# Side-chain swaps at a nanobody interface with a DUF4304 protein

The binding site on this DUF4304 domain-containing protein from Actinomycetes poses a mixed chemical problem. Its strands present threonine, valine and tyrosine, while the adjoining loops combine nonpolar residues with arginines and aspartates. A binder must cover nonpolar surface while accommodating nearby charges that are costly to remove from water.

Target sequence: MTRRAPWRAPAWFARPAPRILFLRRLADCGIQIREVRVPFRRYRGGFAFAIRLDVADLPVQTITIVFSLACPESPHVYTDGPSDSPHRYSDGALCMWYPADPGERRWNRSDGAPALLGHIVAHLLREEWWRRTGEWPGCEVIHA

Starting nanobody (VHH) sequence: EVQLVESGGGLVQAGGSLRLSCVASGIVLMFTEMAWYRQPPGNERDWVATIDDDELTYADSVKGRFTVSRDNAKNTLYLQMNSLEPEDTATYYCWDDRDKIWGQGTLVTVSS

Numbering runs sequentially along each chain and follows no antibody scheme. All structures are predictions, and changes in binding are judged by a computed interface score, not by experiment. Each variant introduces swaps into the working design, the best binder sequence up to that point.

## V28I and D54N

Binder V28 in CDR1 rests against target T79 and D80, while D54 in CDR2 has no consistent partner. Swapping both gives a poorer predicted binder. The complex is not reliably modelled, and the loss cannot be assigned to either swap.

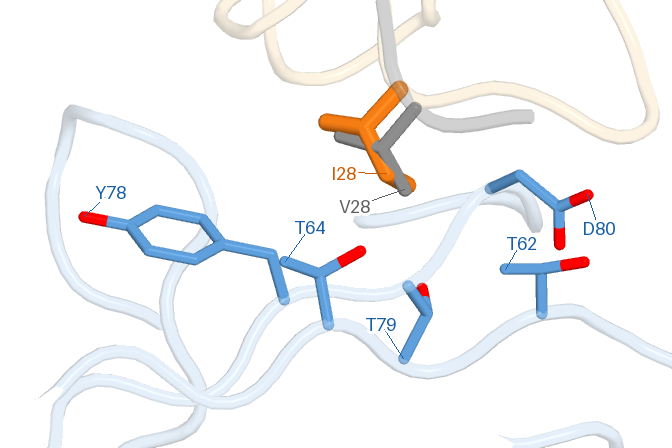
V28I near target Y78, T79 and D80, with the old side chain in gray, the new one in orange and target residues in blue. Dashes in these pictures mark polar contacts in a single prediction; only those that persist from model to model count as bonds in the text.

## F31Y

This swap adds a hydroxyl to CDR1 residue F31, which sits among target P39, Y43, T64, V66 and Y78. Predicted binding is weaker. The variant's placement is uncertain, but burying a hydroxyl in these largely nonpolar surroundings may be costly.

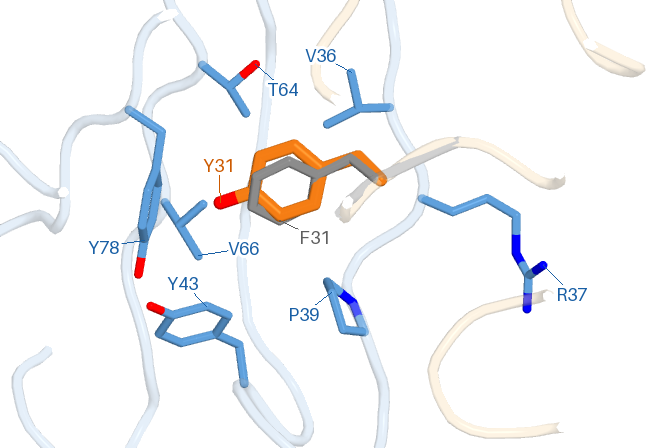
F31Y laid onto the working design's pose, near target P39, Y43, T64, V66 and Y78.

## T32N

Asparagine replaces T32, a CDR1 residue with no persistent target contact. The variant is superior by the score and becomes the working design. N32 also lacks a steady partner, although binder V28 now reaches target Y78. The benefit may be indirect, perhaps because removing a β-branched residue lets the loop settle differently.

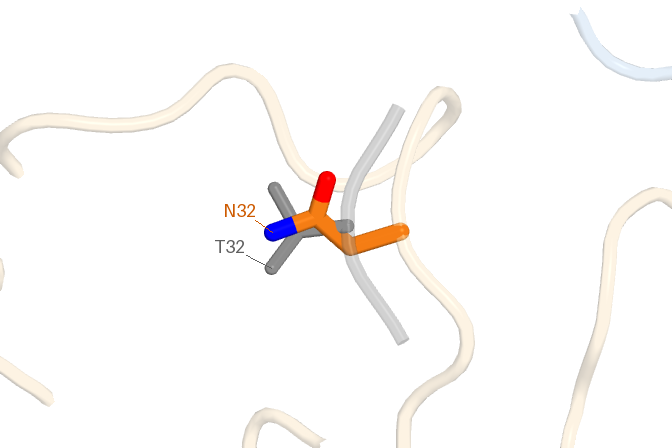
T32N, with no target residue close enough to be drawn.

## M30V

M30 in CDR1 lies against target R42, Y43 and Y78. Swapping it for valine is expected to reduce affinity greatly. No dependable binding geometry emerges; a short, branched side chain probably cannot follow the path of flexible methionine.

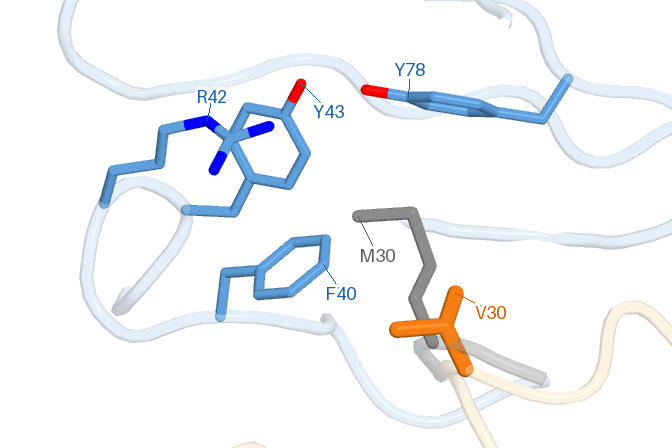
M30V with target F40, R42, Y43 and Y78.

## I27R and R98K

Arginine replaces CDR1 residue I27, which grazes target R34, T62 and D80. Lysine replaces CDR3 residue R98, which hydrogen-bonds to the backbone of target E35 and lies near the like charge of target R34. The calculation strongly disfavors the pair. The new contacts are uncertain, and this variant alone cannot separate the two effects.

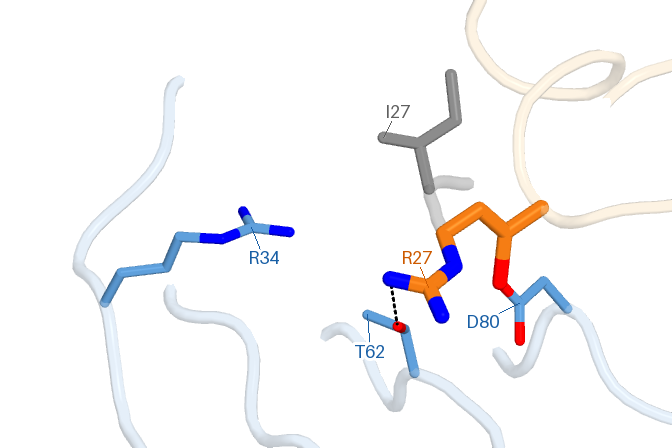
I27R with target R34, T62 and D80.

## I27V and F31W

This variant shortens I27, at the fringe of target R34, T62 and D80, and enlarges F31, which contacts target V36, P39, Y43, T64, V66 and Y78. It is a much poorer predicted binder, with no well-defined placement. Tryptophan may be too bulky here, although I27V could also contribute.

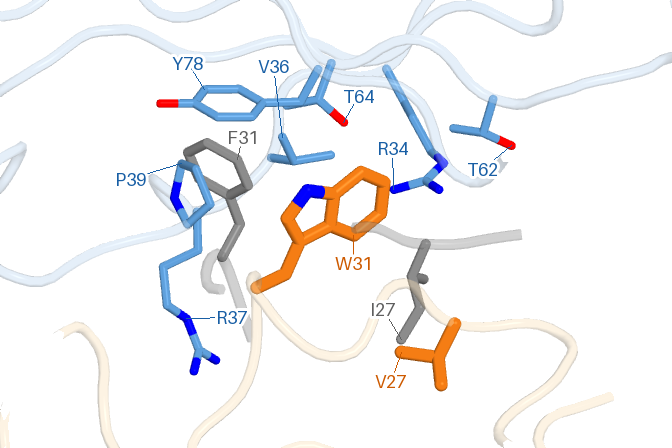
F31W and I27V with target R34, V36, P39, T62, T64 and Y78.

## F31Y with N32 present

Tyrosine again replaces F31, whose ring, with binder N32 in place, touches target V36, P39, Y43, T64, V66 and Y78. Predicted binding is far weaker. Although the interface is unresolved, losses in both backgrounds suggest that the hydroxyl's polarity or bulk suits this patch poorly.

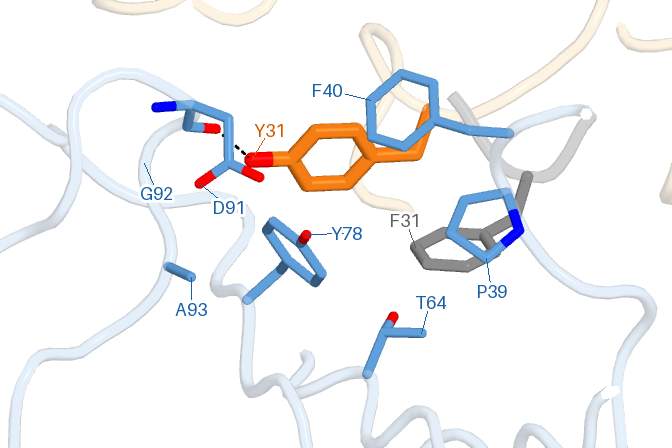
F31Y with target P39, F40, T64, Y78 and D91.

## G26V

G26 in CDR1 hydrogen-bonds through its backbone to target T62 and D80. The valine variant is markedly inferior by the score and cannot be positioned reliably. Glycine probably permits a close approach, or backbone angles, that a residue with a side chain cannot match.

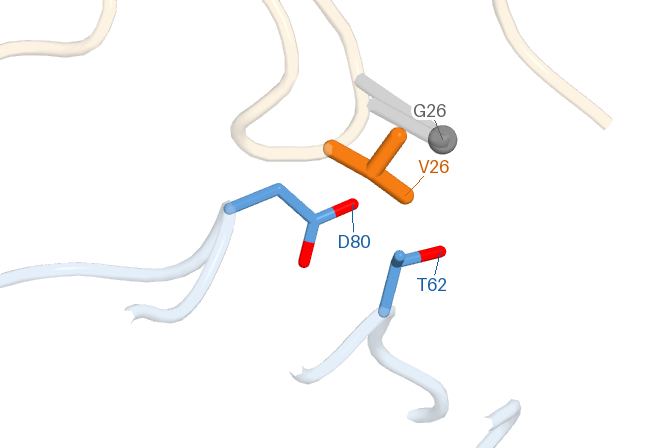
G26V laid onto the working design's pose, beside target T62 and D80.

## I27R

Here the only swap is arginine for I27, which lightly touches target R34, T62 and D80. Predicted binding is much weaker, so this swap is damaging even without R98K. No trustworthy complex results. A long cation may be repelled by target R34, or isoleucine may help shape CDR1 despite its slight target contact.

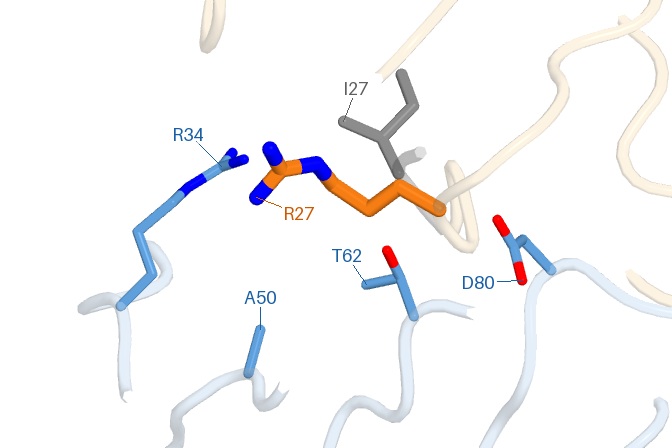
I27R laid onto the working design's pose, near target R34, T62 and D80.

## D53G

This swap removes the side chain of CDR2 residue D53, which leans on target P39. It is favored by the calculation and joins N32 in the working design. G53 only brushes target P39 and F40, but binder M30, F31 and R70 all gain contact with F40. Meanwhile, M30 leaves target R42 and F31 leaves target P39. Glycine may provide the room or flexibility for the binder to close around the F40 ring.

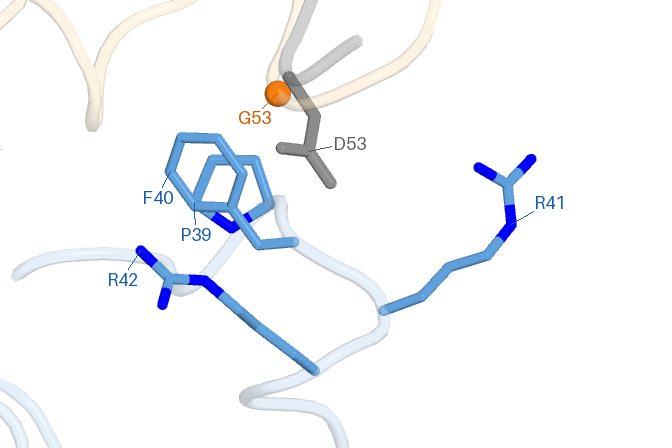
D53G with target P39, F40, R41 and R42.

## F31V

Binder F31 now nestles among target V36, F40, T64, V66 and Y78. Valine in its place is expected to reduce affinity sharply. The binding mode becomes uncertain, plausibly because valine, though nonpolar, is too small to span this patch.

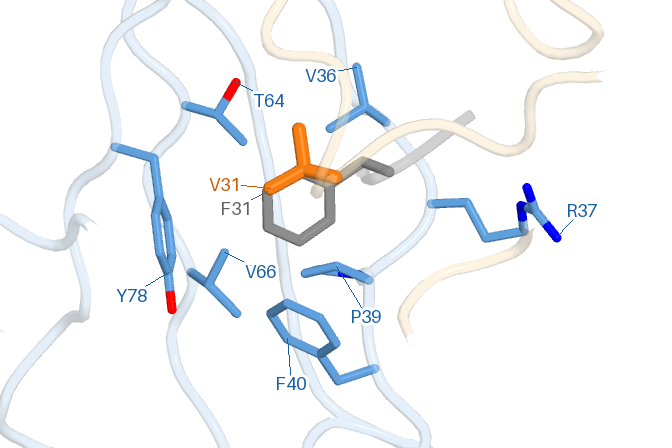
F31V with target V36, F40, T64, V66 and Y78.

## D99Y

Tyrosine replaces D99, the CDR3 residue that forms a salt bridge with target R34. The result is inferior by the score. Y99 makes only glancing contact with R34, which apparently does not repay the lost charge pair.

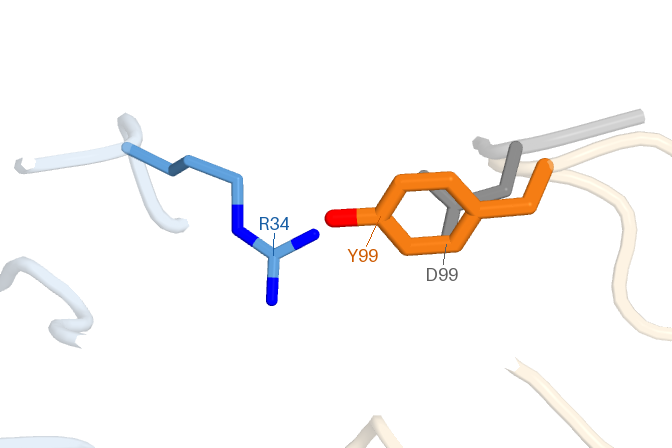
D99Y beside target R34.

## I27L and F31Y

Leucine replaces I27, still in marginal contact with target R34, T62 and D80, and tyrosine replaces F31 against target V36, F40, T64, V66 and Y78. This combination is strongly disfavored by the calculation, and its contacts cannot be read reliably. The outcome agrees with the earlier F31Y variants, leaving the effect of I27L unknown.

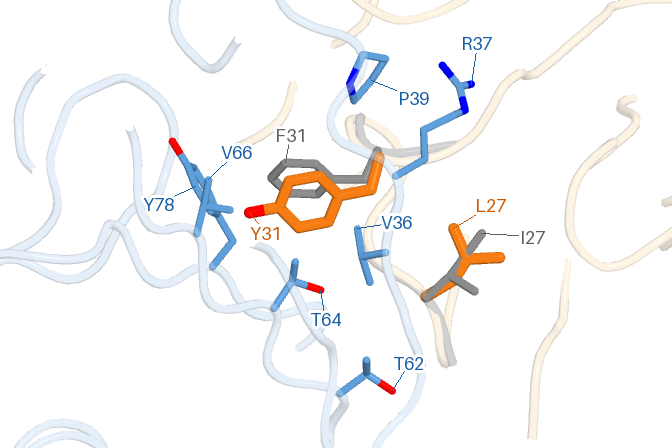
F31Y and I27L laid onto the working design's pose, near target V36, T62, T64, V66 and Y78.

## M30L

Binder M30, now against target F40 and Y78, is swapped for similarly sized leucine. The variant is a far poorer predicted binder. L30 keeps both partners; elsewhere, binder D54 gains a salt bridge with target R42, while binder D99 loses its bridge to target R34. Branching may shift how the binder sits, but the contacts do not readily explain so large a loss.

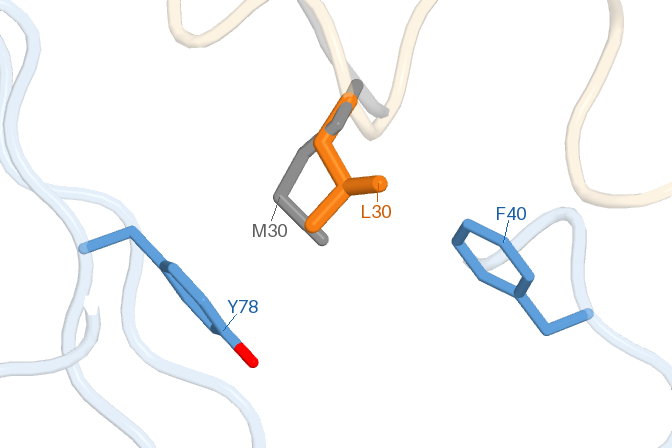
M30L with target F40 and Y78.

## D97K and R98D

These swaps reverse neighboring charges in CDR3, where D97 has no stable target contact and R98 hydrogen-bonds to the backbone of target E35. Predicted binding is stronger, and both enter the working design. D98 forms a salt bridge with target R37, while K97 finds no regular partner. Binder F31 regains target P39, and binder A73 loses its backbone hydrogen bond to target S83. An acid plausibly suits this arginine-rich edge, although neither swap is tested alone.

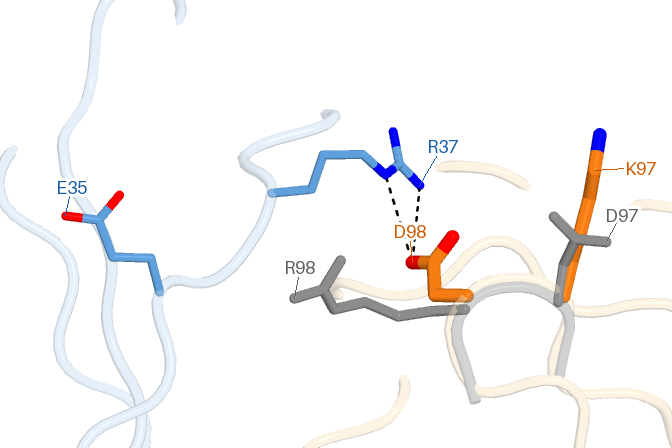
R98D and D97K with target E35 and R37.

## D52P

D52 in CDR2 also pairs with the charge of target R37. With proline there, the variant is far inferior by the score and has no credible docked arrangement. Proline removes the carboxylate and constrains the backbone, and either change could be responsible.

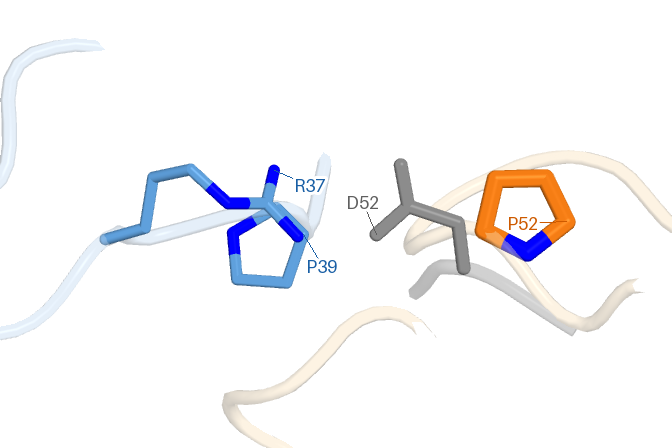
D52P laid onto the working design's pose, near target R37 and P39.

## G53S

Serine adds a small side chain at binder G53, which skims target P39 and F40. The swap is expected to reduce affinity substantially. S53 contacts both residues more fully, but binder F31 loses target P39. Since aspartate also trails glycine, a side chain here may hinder the fit of the surrounding loops.

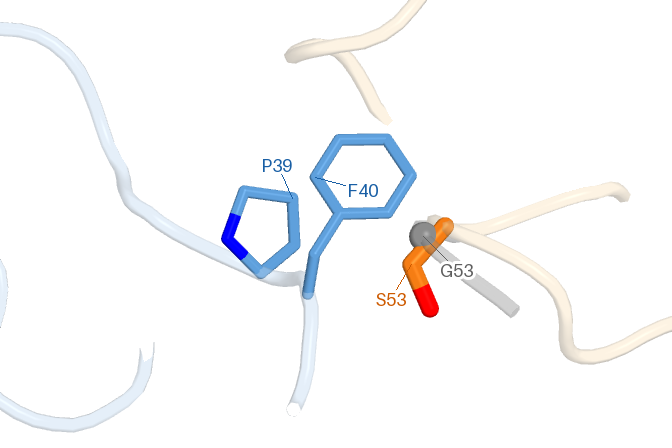
G53S with target P39 and F40.

## G26D and I27V

Aspartate replaces G26, whose backbone bonds to target T62 and D80, and valine replaces I27, loosely touching those residues and target R34. Predicted binding is far weaker, with no clear orientation on the target. Crowding at position 26 would fit the G26V result, and repulsion from target D80 may add to it, but a contribution from I27V cannot be excluded.

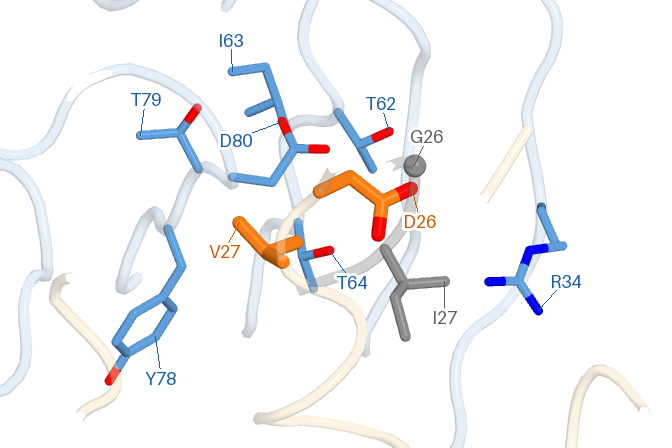
G26D and I27V laid onto the working design's pose, near target R34, T62 and D80.

## T32N, D53G, D97K and R98D together

The best design overall carries these four swaps. It is a far better predicted binder than the starting nanobody, and its interface is modelled with confidence.

Final sequence: EVQLVESGGGLVQAGGSLRLSCVASGIVLMFNEMAWYRQPPGNERDWVATIDGDELTYADSVKGRFTVSRDNAKNTLYLQMNSLEPEDTATYYCWDKDDKIWGQGTLVTVSS

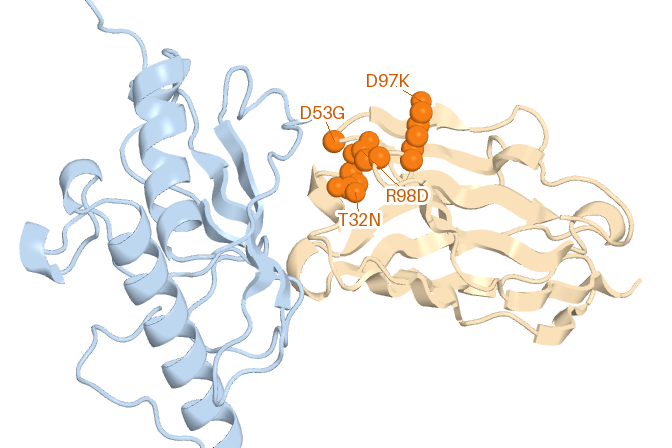
The whole final complex, with the target in pale blue, the binder in pale orange and side chains that differ from the start as orange spheres.

The predictions favor a closely fitted, nonpolar CDR1. Binder F31 covers target V36, P39, F40, T64, V66 and Y78; binder M30 meets target F40 and Y78; and binder V28 lies on target T64, Y78 and T79. Position 31 prefers phenylalanine to tyrosine or valine, and position 30 prefers unbranched methionine to valine or leucine. Asparagine is favored over threonine at 32, apparently indirectly.

Around this core, the calculations favor glycine at binder position 26, whose backbone bonds to target T62 and D80, and at position 53. Framework N75 also rests on target D80. Acids complement the target's arginines, with binder D52 and D98 pairing with R37 and binder D99 with R34, although D98 is supported only alongside K97. The changes to avoid, by these predictions, are adding side chains at either glycine, placing arginine at 27, reshaping M30 or F31, and giving up the carboxylates at 52 and 99.